User: Which surface of this NlpC/P60 family protein from Selenomonadales does the nanobody cover?

Target: MPAISDLVGKPFLDDAMGPDSYCCWGLAVEVFRRFGVCLPDYRAACASVASGIAEKGGEWVRCGGEMPVPALMLFTTAGICDHVGVYLGSEKFIHAHEMGGVTVVPTNHIFWKKRIEGYYRPGWLP

Starting nanobody: QVQLQESGGGLVQPGGSLRLSCAASGRLSNIASMSWFRQAPGKEREFVATANVLDDRTFYADSVQGRFTVSRDNAKNTVYLQMNSLKPEDTAVYYCAIIKLDEDLVSEHYWGQGTQVTVSS

Here is the predicted structure of the unmutated complex.
Amino acid sequence: MPAISDLVGKPFLDDAMGPDSYCCWGLAVEVFRRFGVCLPDYRAACASVASGIAEKGGEWVRCGGEMPVPALMLFTTAGICDHVGVYLGSEKFIHAHEMGGVTVVPTNHIFWKKRIEGYYRPGWLP
Amino acid sequence: QVQLQESGGGLVQPGGSLRLSCAASGRLSNIASMSWFRQAPGKEREFVATANVLDDRTFYADSVQGRFTVSRDNAKNTVYLQMNSLKPEDTAVYYCAIIKLDEDLVSEHYWGQGTQVTVSS
């Protein structure tokens, strides 16, 4: 697994793509890049990216079995898919969120576990 | 566990300066960042500045860029916020925050109790 600890503690800002701050999508792009995967620049708010992937899938494939590392995680608030994070394996994910910035969180976290909509992999890769 | 103690707040005139300090104690291994947040009455807590320990980078909210400077004393586990050219809009309770990583690289958050800064003529 590539190094990601230097991302932890960076602040959240809307539309930020790094290196000093991140939105949820910007962080996902950077984490995937560290794994050698280039993600599209959707140039959209995190909520719009999340809902677009959940509704239409596009080039993303919803994981039904073994979870790849990395995998994109989608999250809901009150039934609306509005947030993304990145599965790192070992029951952990990394994300950028308004209140905490960039953090690594267990997948069984009491607040976040109920909001996981699903796990996705890039469909343009094998 | 980590304890954070802010100090250095007070009353200052517009255009003045203050220096806030935050001393950390307790189990301080694997600190990822030391940060400042603020909360004005009736408003949500907002980000002010951060010092990232692992890459030595600093970052500032747009509203304070060029006026505030965050720095660390690595020997004392203390983060500072030098606040210059203060404006009434800077009036808030200022909170120190630390993010550290546990042995599984999971993030842990710690907050201080806050120190009041009031900018008024």

Expert: It covers the target's S5 and D6 in a helix, loops around V8–L13 and D20–S21, and strand residues including K92 and T103–P106. Numbering runs sequentially along each chain, without an antibody scheme. All structures and outcomes here are computed, and none has been measured. Each step makes replacements in the nanobody and is compared with the template, the best design so far.

User: What does A32→M in CDR1 do?

Expert: It gives a predicted loss. The binder's A32 rests against target V8, and with methionine no reliable binding pose emerges. The longer side chain may not fit.

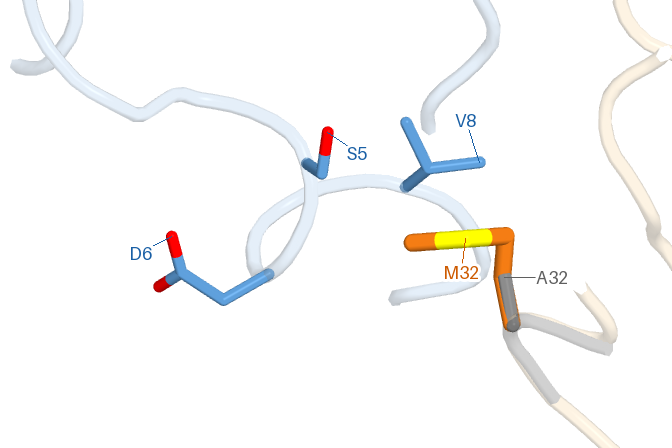
A32→M overlaid on the template's pose near S5, D6 and V8, with the old side chain gray, the new one orange and target residues blue. These views use one predicted model apiece and draw its polar contacts as dashes; the text follows the consensus of the predictions, so the two can differ.

User: And A32→P?

Expert: That is expected to hurt badly, leaving the pose uncertain. Proline could crowd target V8 too, or distort CDR1 by constraining its backbone.

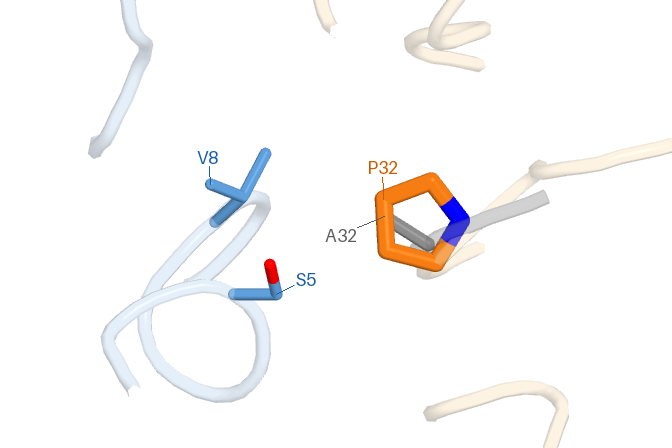
A32→P overlaid on the template's pose near target S5 and V8.

User: What about N52→G in CDR2?

Expert: The result is a large predicted loss, with no dependable pose. N52 lies against target K10. Glycine removes that side chain and may also loosen the loop.

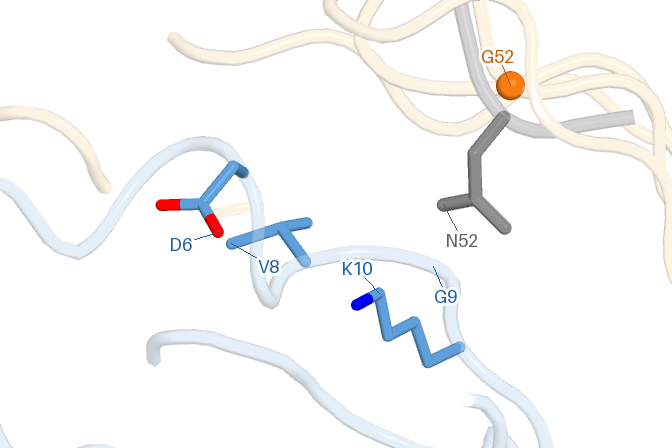
N52→G beside target D6, V8, G9 and K10.

User: Suppose N52→R and T58→L in CDR2 come with V106→I in CDR3?

Expert: Together they are predicted to be very damaging. T58 has no steady contact, while V106 touches target K92 and P106. Arginine might be repelled by target K10, but the complex is too uncertain to single out a cause.

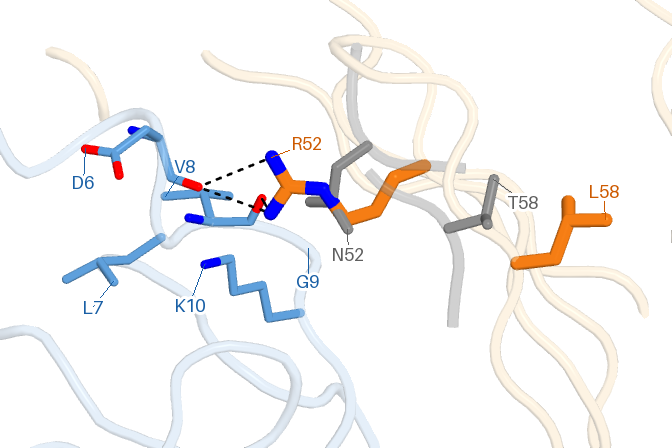
N52→R and T58→L near target D6 through K10.

User: How do N52→E, F59→I and V106→S fare?

Expert: They bring a large predicted loss and no trustworthy pose. In CDR2, F59 spans target P11, L13, D20 and S21. Glutamate could in principle pair with target K10, but the set also trims nonpolar surface at binder positions 59 and 106.

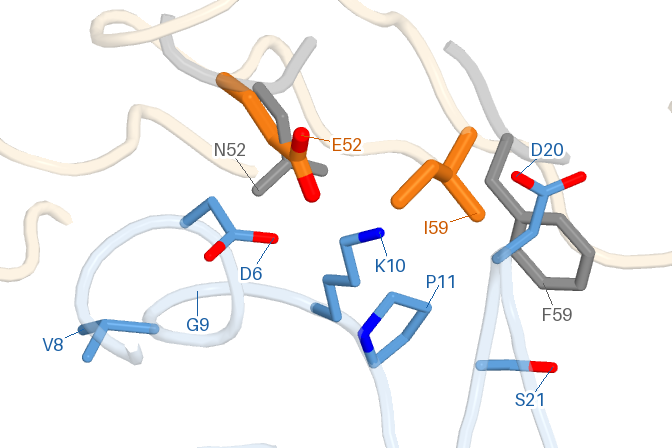
F59→I and N52→E near target K10, P11, D20 and S21.

User: What happens with A32→F, F59→L and I99→Q?

Expert: This set is expected to hurt considerably. I99, in CDR3, only grazes target V8, G9, G100 and T103, and leucine removes the ring over P11. Bulk at position 32 would fit the earlier losses, though no clear pose supports that explanation.

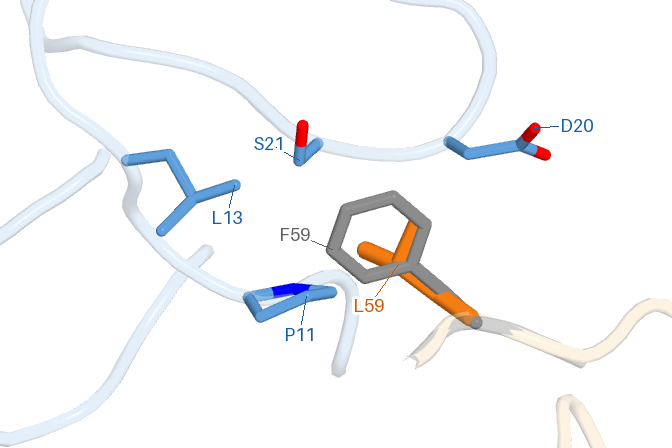
F59→L overlaid on the template's pose near target P11, L13, D20 and S21.

User: And N52→A, R57→A and S107→D?

Expert: A large loss is predicted, and the binder's placement becomes unclear. In CDR2, R57 forms a salt bridge with target D20, which alanine cannot make. In CDR3, S107 touches target T103 and hydrogen-bonds to the V104 backbone, where a charge may be unwelcome. These effects cannot be separated from shortening N52.

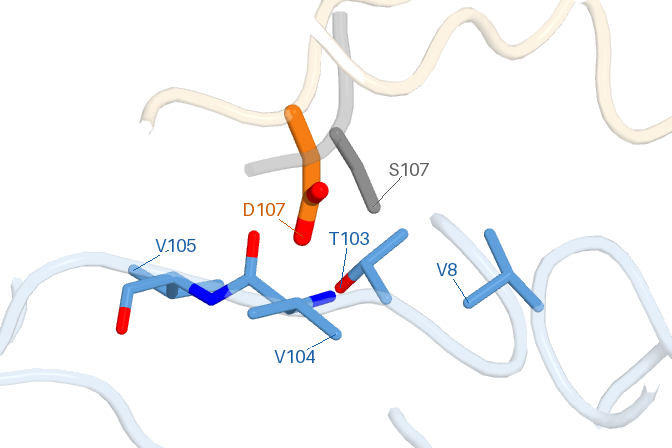
S107→D overlaid on the template's pose near target T103, V104 and V105.

User: What does V106→I do alone?

Expert: It gives a predicted gain and joins the template. Like valine, isoleucine sits against target K92 and P106. Its extra carbon probably fits more snugly between the lysine's nonpolar stem and the proline ring. This points to the other replacements in the earlier set containing it as the source of that loss.

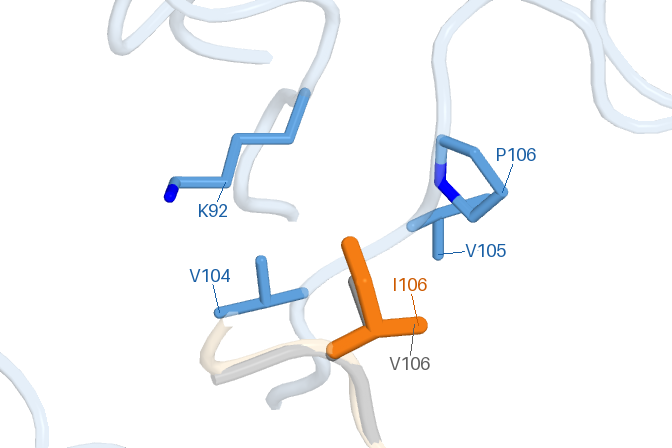
V106→I beside target K92, V104, V105 and P106.

User: How about N52→D, F59→L and I106→F?

Expert: The combination is predicted to be highly damaging, with no settled pose. In this template, N52 hydrogen-bonds to the backbone of target D6 and V8. Aspartate lacks its amide donor and brings like charge near D6. Phenylalanine may also be oversized beside target P106, and F59's contacts change at the same time.

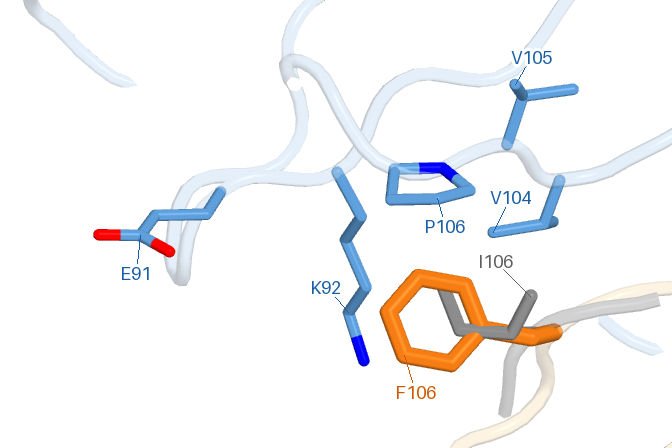
I106→F near target E91, K92, V104 and P106.

User: What of A32→F, I106→F and S107→G?

Expert: They are expected to hurt severely, and no convincing complex forms. Rings replace smaller groups against target V8 and P106. Glycine can still pair backbone to backbone with target V104, but lacks serine's hydroxyl. Any of these could contribute.

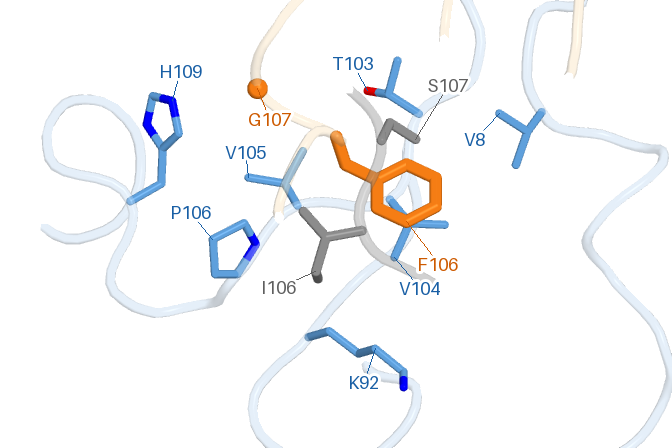
I106→F and S107→G overlaid on the template's pose near target K92, T103, V104 and P106.

User: What follows from S33→T in CDR1 with L105→I and H109→T in CDR3?

Expert: The predicted loss is large, with the pose in doubt. S33 meets target G9, H109 meets T103, and L105 brushes M1, S5, K92 and V104. Each new side chain branches next to the backbone, which might be awkward here, but the contacts do not explain the result.

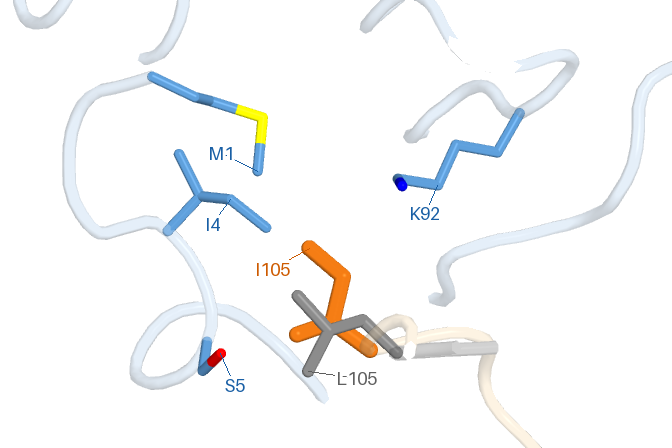
L105→I near target M1, I4, S5 and K92.

User: And A32→V, N52→R and R57→S?

Expert: These are predicted to be strongly damaging, leaving no credible pose. Valine adds bulk at target V8, and arginine displaces N52's hydrogen-bonding amide. Serine relieves R57's like-charge approach to target K10, but gives up its contact with P19 and salt bridge to D20.

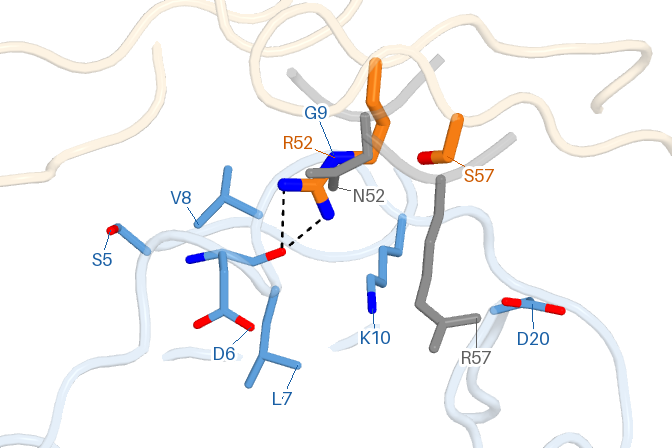
N52→R and R57→S near target D6, V8, K10 and D20.

User: What about D56→G in CDR2 with L101→M and H109→I in CDR3?

Expert: They are expected to help, and all three enter the template. Position 56 has no steady contact before or after. L101 touches target S5 and V8, whereas methionine keeps only V8. Position 109 shifts from target T103 to G100.

Elsewhere, S33 gains a hydrogen bond to the target's G9 backbone, I99 settles against G9, and framework E44 approaches the like-charged target E98. N52 loses its V8 hydrogen bond and K10 contact, and L54 leaves S5. The binder seems to reseat itself, and no single replacement can take the credit.

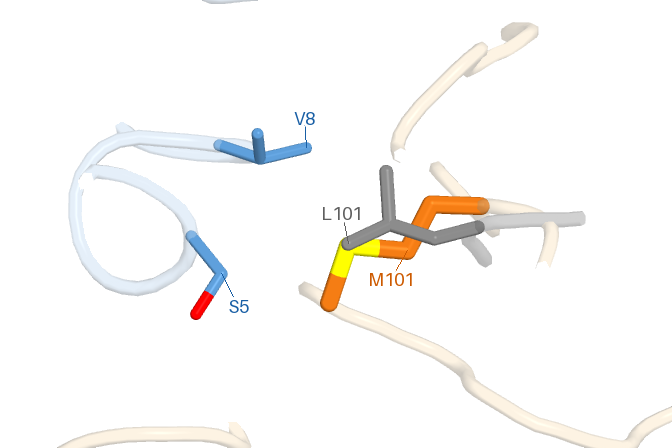
L101→M beside target S5 and V8.

User: How does A32→M fare on this template?

Expert: Here it causes a large predicted loss, without a reliable pose. Alanine still contacts target V8, and the space there apparently remains tight.

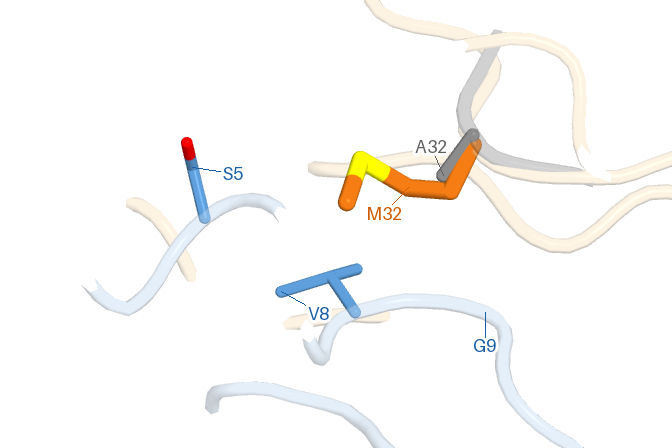
A32→M overlaid on the template's pose near target S5, V8 and G9.

User: And N52→S, R57→Y and L105→S?

Expert: Expect them to hurt greatly, as the modelled complex is unreliable. N52 now only skims the target, but L105 nestles against its I4, S5 and V104. Serine would shrink that nonpolar contact, and tyrosine cannot keep R57's salt bridge to target D20. Either could matter.

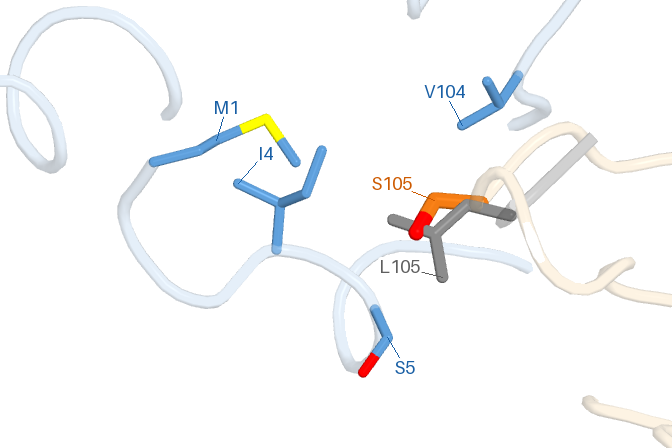
L105→S overlaid on the template's pose near target M1, I4, S5 and V104.

User: What does F59→T do?

Expert: It is predicted to be advantageous and is carried forward. Threonine keeps target P11 while giving up L13, D20 and S21, and binder D55 loses its salt bridge to target K10. These losses do not explain the gain. Perhaps a small polar group suits this partly polar edge, though the ring is evidently dispensable either way.

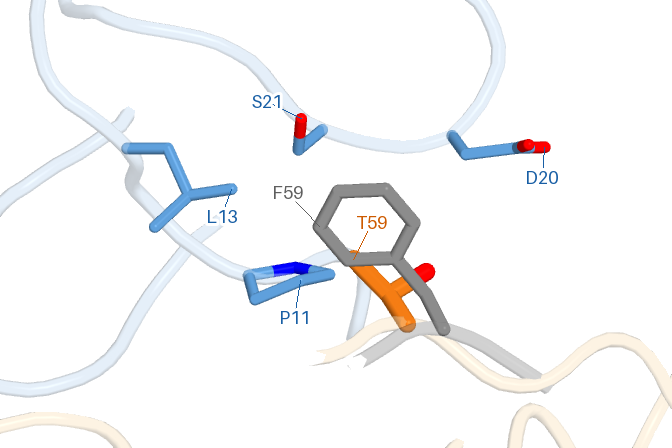
F59→T beside target P11, L13, D20 and S21.

User: How about T59→A, I99→L and I106→Q?

Expert: They produce a large predicted loss, and the pose is unresolved. Alanine offers less surface to target P11, and leucine changes the shape lying against G9 and T103. Glutamine puts a polar group where isoleucine meets target K92, V104 and P106. Their individual effects are unknown.

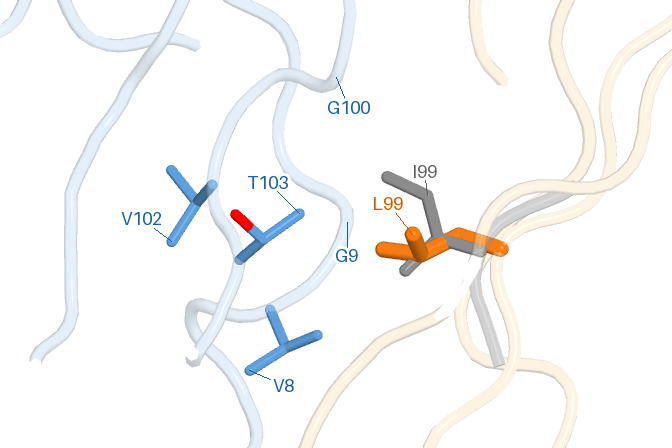
I99→L near target V8, G9, G100, V102 and T103.

User: Which design comes out best overall?

Expert: The one carrying D56→G, F59→T, L101→M, V106→I and H109→I. It has a confidently modelled interface and a large predicted gain over the start.

Final nanobody: QVQLQESGGGLVQPGGSLRLSCAASGRLSNIASMSWFRQAPGKEREFVATANVLDGRTTYADSVQGRFTVSRDNAKNTVYLQMNSLKPEDTAVYYCAIIKMDEDLISEIYWGQGTQVTVSS

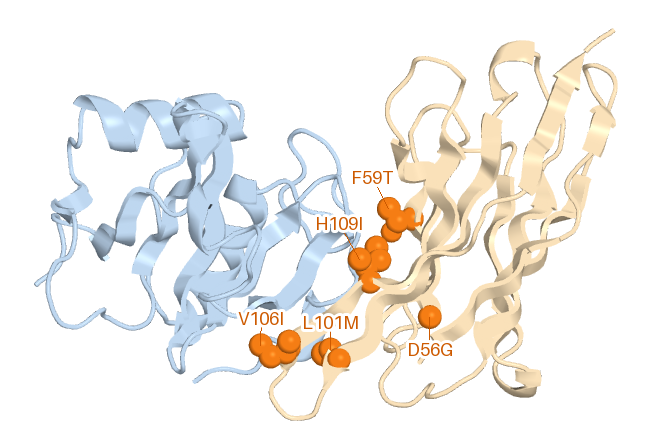
The whole final complex, with the target pale blue, the binder pale orange and side chains that differ from the start as orange spheres.

User: What does this target want from a binder?

Expert: The predictions favor small residues against the target's V8–G9 loop, with alanine at binder position 32 and serine hydrogen-bonding from 33. Target P11 is covered by binder F47, T50 and T59, with threonine preferred over phenylalanine at 59. Binder R57 supplies a positive partner for target D20.

In CDR3, they favor nonpolar side chains: I99 at target G9 and T103, M101 at V8, L105 at I4 and V104, and I109 at G100. Isoleucine is preferred over valine at 106, against target K92, V104 and P106. Binder D104 and S107 add backbone hydrogen bonds to target K92 and V104, respectively.

The clearest things to avoid are methionine or proline at 32 and glycine at 52, each predicted to hurt alone. Other changes at 32 and 52, removing R57's charge, and aromatic or polar residues at 106 also look unfavorable, though that evidence comes only from combined replacements.